The target is a type II toxin-antitoxin system PemK/MazF family toxin from an Actinomycetes bacterium.

Target sequence: MTMERGELFLAPFTYADLEGVKRRPVCAVSLSEFNRGPDVIVAMVTSSRARLQGPGLGDVLLSDWRSEGLLTASVVRTGRLQTMESRLLSARLGVLSERDAAVGGDALRGVLDLG

Starting antibody Fv, numbered sequentially along each chain: VH: DVQLQESGPSLVKPSQTLSLTCSVTGDSVTNERWSWIRKFPGNRLEYMGYVFKADTTYYNPSLKSRISITRDTSKNQYYLDLNSVTTEDTATYYCANGAFDYWGQGTLVTVSA VL: DIVLTQSPATLSVTPGNSVSLSCRASQSVDDHLHWYQQKSHESPRLLIKYASELESGIPSRFSGSGSGTDFTLSINSVETEDFGMYFCQQSEAYPMTFGGGTKLEIK

Predicted complex (target, then binder):
Amino acid sequence: MTMERGELFLAPFTYADLEGVKRRPVCAVSLSEFNRGPDVIVAMVTSSRARLQGPGLGDVLLSDWRSEGLLTASVVRTGRLQTMESRLLSARLGVLSERDAAVGGDALRGVLDLG
Amino acid sequence: DVQLQESGPSLVKPSQTLSLTCSVTGDSVTNERWSWIRKFPGNRLEYMGYVFKADTTYYNPSLKSRISITRDTSKNQYYLDLNSVTTEDTATYYCANGAFDYWGQGTLVTVSA
Amino acid sequence: DIVLTQSPATLSVTPGNSVSLSCRASQSVDDHLHWYQQKSHESPRLLIKYASELESGIPSRFSGSGSGTDFTLSINSVETEDFGMYFCQQSEAYPMTFGGGTKLEIK
């Protein structure tokens, strides 16, 4: 299934110690045609209280997180991008609302200095 | 006031499908994330998964090939199907809302020949 | 999976005394750690959410603290209705996981 920009997925988030793999939400930000290949570009999603209370440049405080399929209030961090193999993404959690996706697009363009 | 109640068989034979129903009153199944949790003998709790709007689901990877969680909005119910059970699936099964502040009473399901 | 380790496994206390229960996570869960009480033949009851937020209707003798990997549930002046099992649960990472529990029993 082709992943679409604005969709939320679980991704493995690994640390070398304790063999820990934790699965956290990520937001797909790459074009659907790109996503038909082996890779997808994602922005990290956090529920950190520090980010919720003091979002930095490129942080998008999600207005509609509950309907978007997230467990709690969350921030999309457009300054924290990662290319991942598409096969590593698991359960589709939901999709950003139109208004959160618009804010996300603006934030991403700003962080990347693309006008 | 939200209330949840599990119903279904208390005894299931190995290799069969365990099927449970959660009836919800005081809230709509449509607008919330509805979960199944089970408690094994020895007090170990395991989060099994949820169903959400647009029938979006999450399943614990430990159960992914065997578990199905569905809902029927017209009956305000949601369901657990666990396939190919073994005696290790003997547990008390709970339904709960997404925030886990409302739980059903729990129903003990024994898997035995 | 994030493993939550609760200690002690059993805690014996005389009513009126205060106790603390420990929950340690194998990885940081930020403040996404919640506490439940479960008495015999009952379902779990949410006590504390987000490490320190007391759930509505829970007596103020219960409190929670911690962040990251180390969390504590405190019960000031234990009452007889407080005996039972206590579980921590994290919602930071999927799958959500529970600790193994601490049994609080009368000394």

All structures and effects described here are predictions, and binding has not been measured.

Under heavy p.Tyr50Asn and light p.Asp31Leu, the interface is predicted to become weaker. Heavy Tyr50 only grazes target Gly69 and Leu93, whereas light Asp31 forms a salt bridge with target Arg49. Leucine cannot pair with that charge, a plausible cost, but the mutant has no reliable pose and neither mutation is isolated.

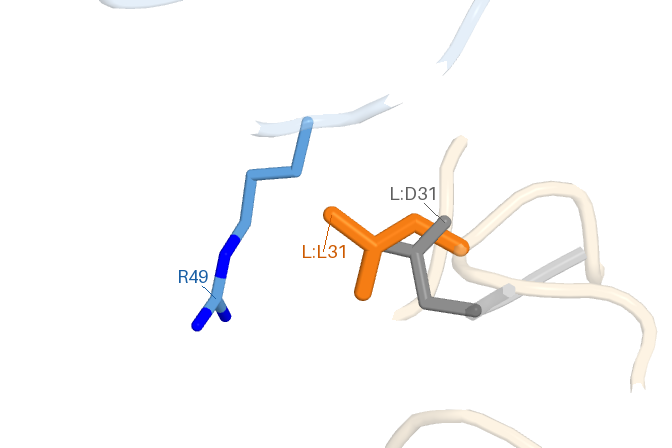
Light p.Asp31Leu beside target Arg49, with the old side chain gray, the new one orange and target residues blue. Throughout, dashed lines are the polar contacts of just the one model drawn; the text counts only contacts that most of the models share.

Predicted affinity after light p.Ala93Val and p.Tyr94Pro stands below that of the parent sequence. In CDR-L3, Ala93 rests against target Lys22, while Tyr94 covers target Leu10, Pro25 and Leu71 and hydrogen-bonds to target Arg23, backbone to backbone. Proline lacks both the aromatic ring and the amide hydrogen, which may explain the uncertain docking, although valine could contribute.

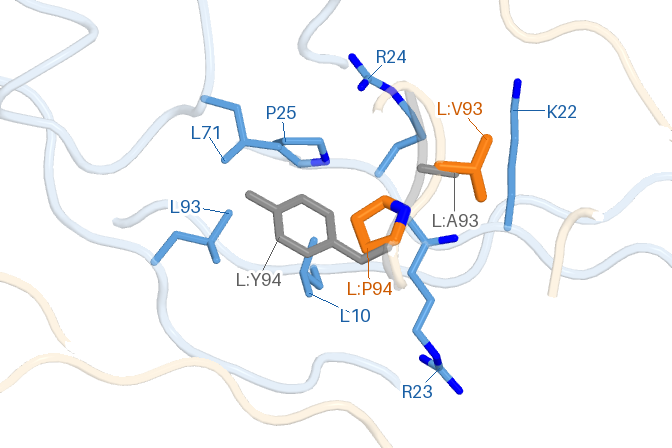
Light p.Tyr94Pro and p.Ala93Val, overlaid on the parent pose, near target Leu10, Lys22, Arg23, Pro25 and Leu71.

Relative to the parent sequence, light p.Tyr94His seems in the model to disfavor complex formation. No dependable pose emerges. Histidine keeps a ring, but a smaller, more polar one that presumably suits the hydrophobic patch around target Leu10 less well.

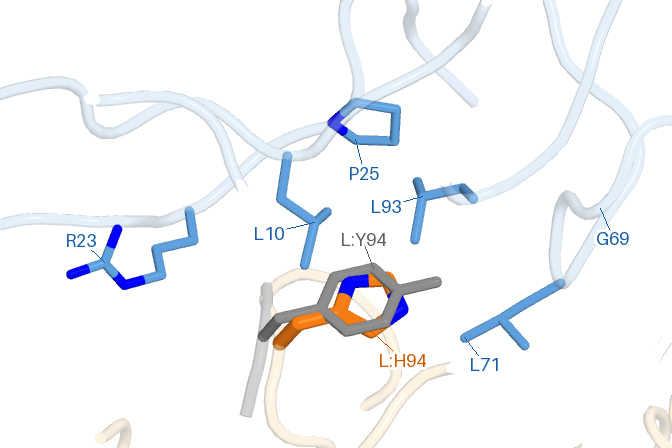
Light p.Tyr94His with target Leu10, Arg23, Pro25 and Leu71.

The model indicates that light p.Ser91Thr greatly strengthens the interface, and this mutant becomes the parent sequence. Serine and threonine both merely brush target Leu71, so the contacts do not explain the gain. The added methyl group may steady CDR-L3.

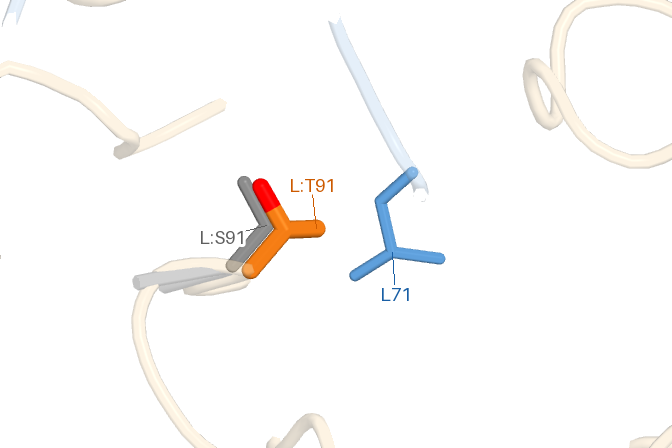
Light p.Ser91Thr beside target Leu71.

When heavy p.Arg33Lys is introduced, the predicted complex is tighter, and the mutation is carried forward. Like arginine, this CDR-H1 lysine hydrogen-bonds to the backbone of target Leu70 and lies against target Leu71, but it also packs against target Gly69. Its slimmer tip may fit this loop more closely.

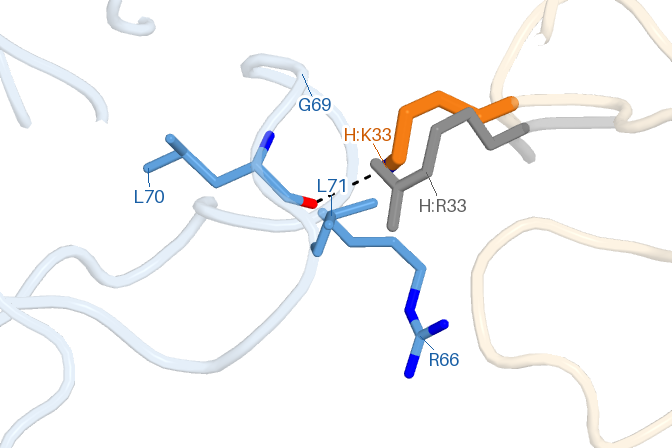
Heavy p.Arg33Lys with target Gly69, Leu70 and Leu71.

Under light p.Tyr94Ile, the modelled interface becomes much weaker, with no trustworthy pose. Isoleucine is hydrophobic but short and branched, so spanning target Leu10, Pro25 and Leu71 probably takes tyrosine's shape as well as a nonpolar surface.

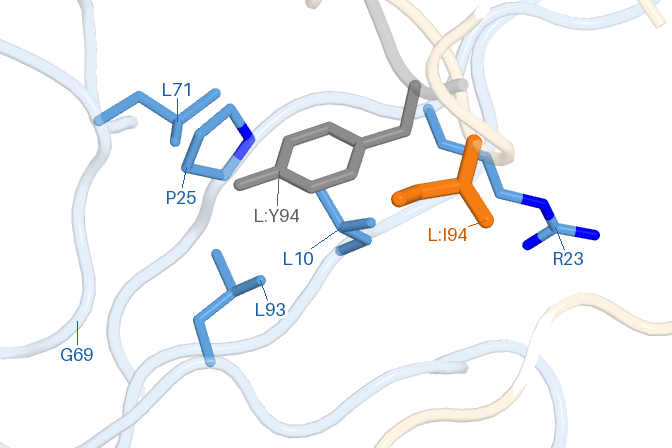
Light p.Tyr94Ile with target Leu10, Pro25 and Leu71.

Expected affinity after light p.His32Arg and p.Tyr94Val falls far below that of the parent sequence. Light His32 sits against target Ser47 and hydrogen-bonds to it. Arginine is longer and brings positive charge toward a basic surface, while valine offers less cover than tyrosine. Either could leave the docking unresolved.

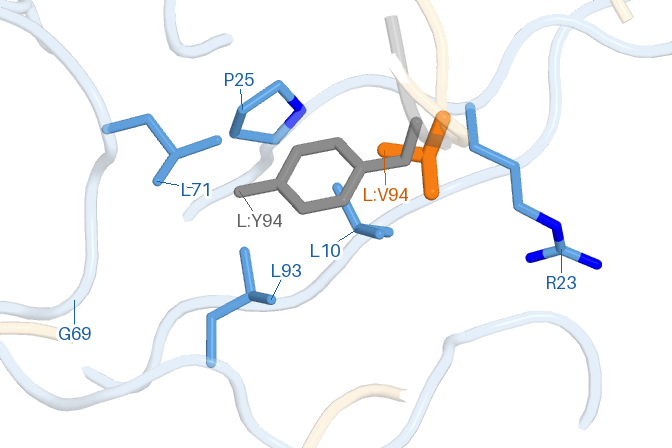
Light p.Tyr94Val with target Leu10, Pro25 and Leu71.

Relative to the parent sequence, heavy p.Tyr58Phe with light p.Glu92Ala is predicted to disfavor complex formation strongly. Heavy Tyr58 contacts target Leu10, and phenylalanine retains its ring. Alanine, however, cannot make the salt bridges from light Glu92 to target Lys22 and Arg24. That seems the likelier cause, though the mutations are not separated and the pose is uncertain.

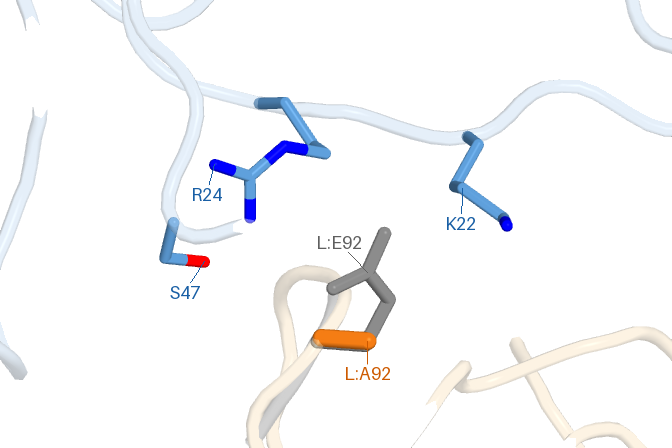
Light p.Glu92Ala, overlaid on the parent pose, near target Lys22 and Arg24.

According to the model, light p.Thr91Ser and p.Tyr94Asn greatly weaken the interface. The first reverses the earlier gain near target Leu71, and the second offers a small polar amide to the hydrophobic patch. Both probably contribute, but no credible pose shows how.

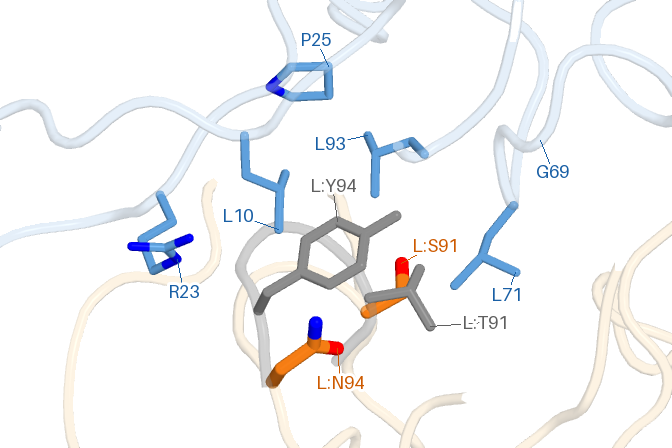
Light p.Tyr94Asn and p.Thr91Ser with target Leu10, Pro25 and Leu71.

When light p.Asp30Asn is introduced, the computed complex is much weaker and cannot be placed reliably. This CDR-L1 aspartate has only marginal contact with target Ser48 and Arg49. Because asparagine is similar in size but neutral, the result suggests that the charge matters, perhaps through longer-range attraction to the basic surface.

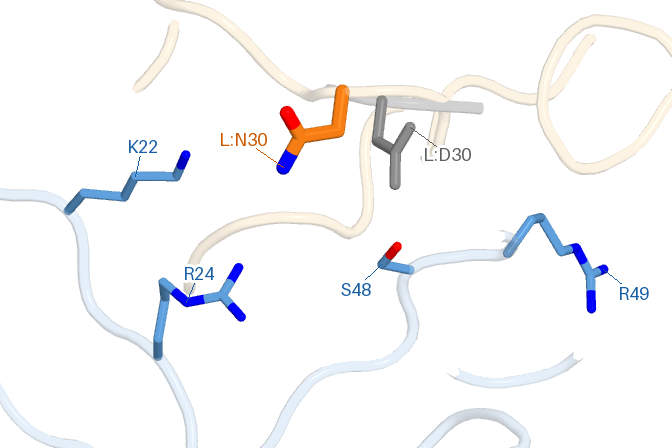
Light p.Asp30Asn with target Lys22, Arg24, Ser48 and Arg49.

Under light p.Tyr50Arg and p.Tyr94Phe, the predicted interface becomes far weaker, and the docking is unsettled. Light Tyr50, in CDR-L2, hydrogen-bonds to target Thr72, and an arginine here could be repelled by nearby target Arg49. Phenylalanine removes only the hydroxyl of light Tyr94, but whether that is tolerated cannot be read from this pair.

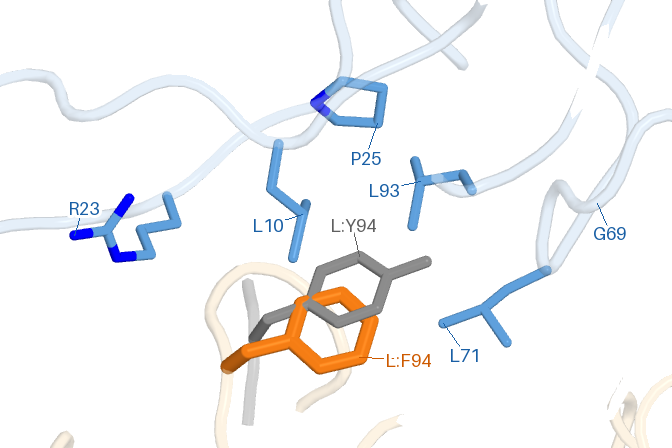
Light p.Tyr94Phe with target Leu10, Pro25 and Leu71.

Modelled affinity after light p.Asp30Ser stands far below that of the parent sequence, again without a dependable pose. Serine, like asparagine, is polar but neutral, which supports the inference that negative charge is useful near target Arg49.

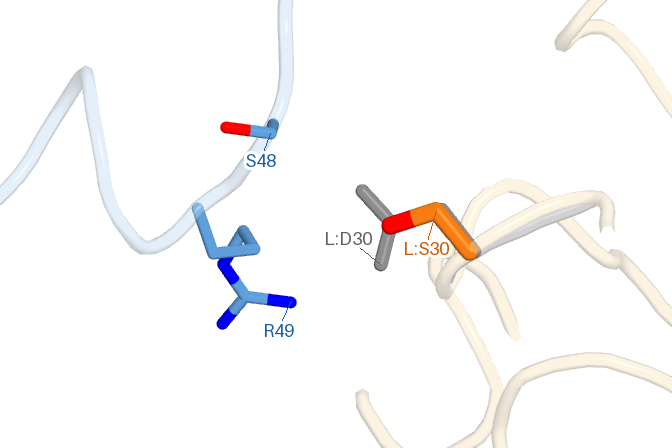
Light p.Asp30Ser beside target Ser48 and Arg49.

Relative to the parent sequence, light p.Ser28Asp with p.Tyr94His appears in the prediction to disfavor complex formation heavily. Light Ser28 bonds to target Lys22 through its backbone, which aspartate could also do, yet no convincing pose results. Histidine is already unfavorable alone, so the aspartate's own effect remains unknown.

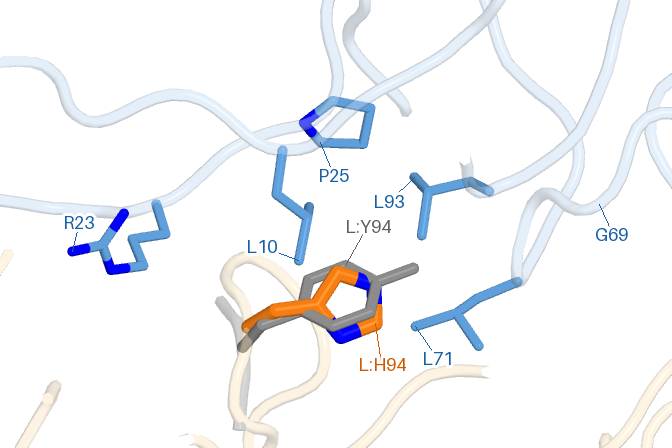
Light p.Tyr94His with target Leu10, Arg23, Pro25 and Leu71.

The model finds that heavy p.Phe52Ile leaves interface strength about the same, and the parent sequence is retained. In CDR-H2, phenylalanine lies over target Ser67, Glu68 and Gly69, while isoleucine no longer reaches Gly69. Heavy Tyr50 now packs there, hydrogen-bonding to the backbones of target Gly69 and Leu93. Meanwhile, heavy Lys33 loses target Leu71, heavy Tyr58 loses target Leu10, and heavy Lys53 gives up its hydrogen bond to target Ser67. Gains and losses apparently cancel.

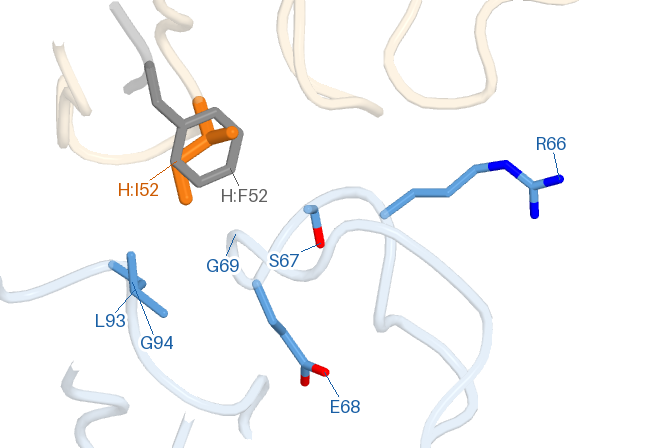
Heavy p.Phe52Ile with target Ser67, Glu68, Gly69 and Leu93.

When heavy p.Phe52Leu and p.Ala54Gln are introduced, the predicted complex is essentially no different in strength, and neither is kept. Leucine covers the same target residues as phenylalanine, and the neighboring contacts are exchanged as with isoleucine. Heavy position 54 stays peripheral, its faint contact moving from target Arg92 to Val95.

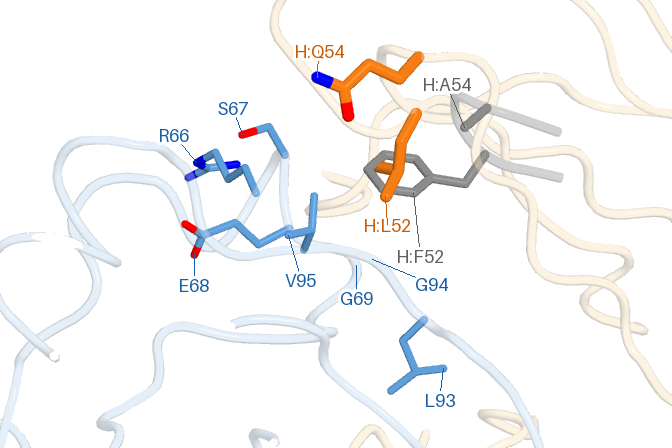
Heavy p.Phe52Leu and p.Ala54Gln with target Ser67, Glu68, Gly69 and Val95.

Under heavy p.Phe52Leu and light p.Asp30Asn, the interface is expected to become weaker. Leucine now packs only against target Ser67, and asparagine skims target Lys22 instead of Ser48 and Arg49. Heavy Tyr50 gains the same bonds as before, but heavy Lys33 and Lys53 again lose contacts, and light Tyr50 releases target Thr72. The missing charge is the likelier cause, although the penalty is milder than for asparagine alone.

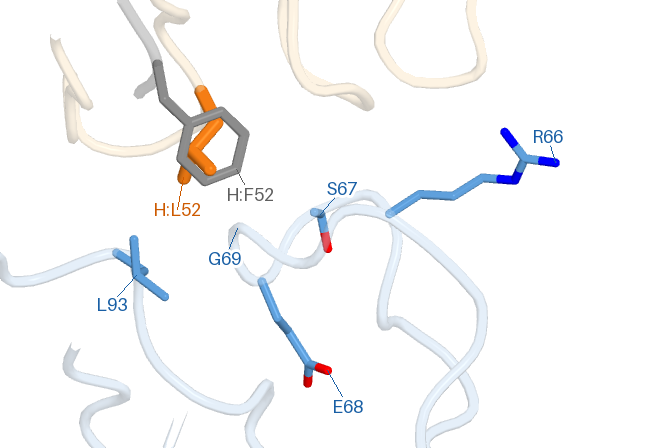
Heavy p.Phe52Leu with target Ser67, Glu68 and Gly69.

Computed affinity after heavy p.Lys33Tyr and p.Tyr58Trp stands far below that of the parent sequence. Tyrosine replaces the flexible amine that bonds to the backbone of target Leu70, and tryptophan adds bulk against target Leu10. Crowding at either site is possible, but no reliable pose distinguishes them.

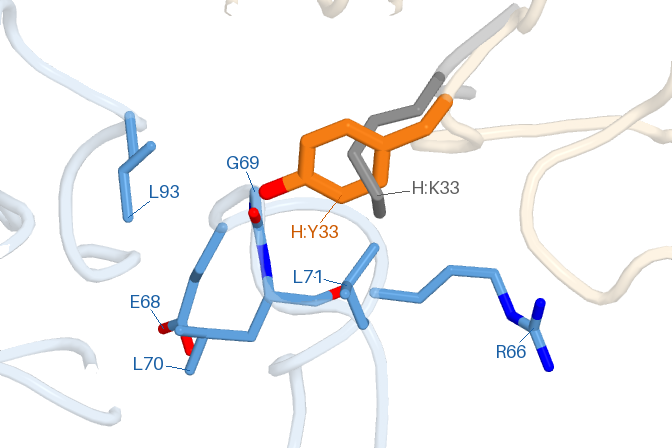
Heavy p.Lys33Tyr, overlaid on the parent pose, near target Gly69, Leu70 and Leu71.

Relative to the parent sequence, heavy p.Thr56Ile with p.Ala99Ser seems in the model to favor complex formation, and both are kept. Threonine scarcely reaches target Arg92 and Leu93, whereas isoleucine packs against both. In CDR-H3, alanine grazes target Arg66 and serine makes no stable contact. Added nonpolar packing is the likelier explanation, though neither mutation is tested alone.

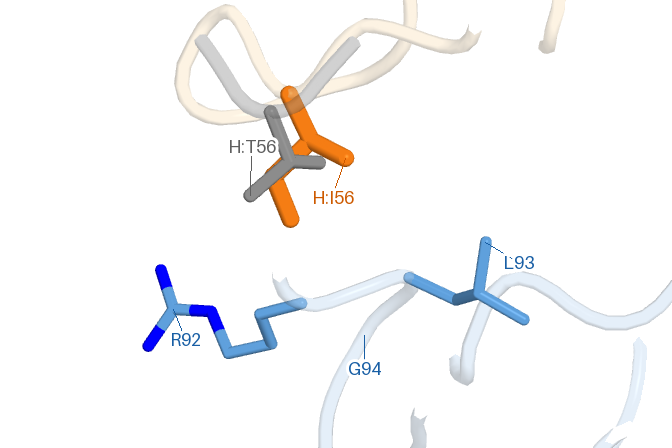
Heavy p.Thr56Ile with target Arg92, Leu93 and Gly94.

The best design overall carries heavy p.Arg33Lys, p.Thr56Ile and p.Ala99Ser with light p.Ser91Thr. Its interface is modelled with confidence and predicted to be far stronger than the starting one.

Final sequence: VH: DVQLQESGPSLVKPSQTLSLTCSVTGDSVTNEKWSWIRKFPGNRLEYMGYVFKADITYYNPSLKSRISITRDTSKNQYYLDLNSVTTEDTATYYCANGSFDYWGQGTLVTVSA VL: DIVLTQSPATLSVTPGNSVSLSCRASQSVDDHLHWYQQKSHESPRLLIKYASELESGIPSRFSGSGSGTDFTLSINSVETEDFGMYFCQQTEAYPMTFGGGTKLEIK

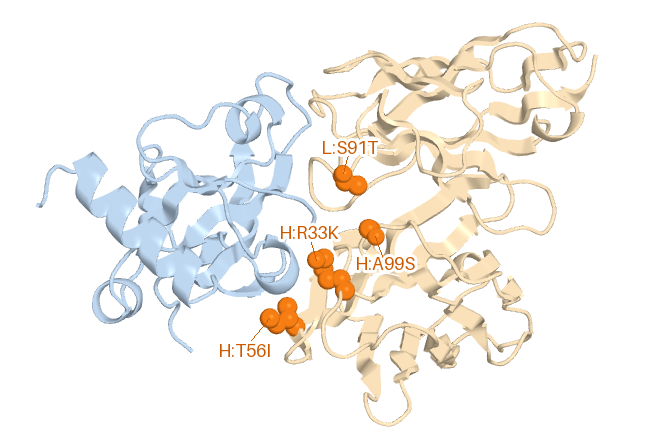
The final complex, with the target pale blue, the binder pale orange and side chains differing from the start as orange spheres.

Against this target, the predictions favor acidic side chains facing its basic residues: light Glu92 at target Lys22 and Arg24, light Asp31 and Glu53 at target Arg49 with light Asp30 nearby, and heavy Glu32 at target Arg66. They favor tyrosine at light 94 over target Leu10, Pro25 and Leu71, and threonine at light 91. Light His32 and Tyr50 supply hydrogen bonds to target Ser47 and Thr72. On the heavy chain, lysine at 33 suits the target loop around Leu70, position 52 accepts an aromatic or aliphatic hydrophobe, and isoleucine at 56 probably helps against target Arg92 and Leu93. The clearest changes to avoid are neutralizing light Asp30 and replacing light Tyr94 with a smaller polar or branched residue. On the weaker evidence of paired mutations, the predictions also discourage removing the other light-chain acids, placing arginine at light 32 or 50, and putting tyrosine at heavy 33 alongside tryptophan at heavy 58.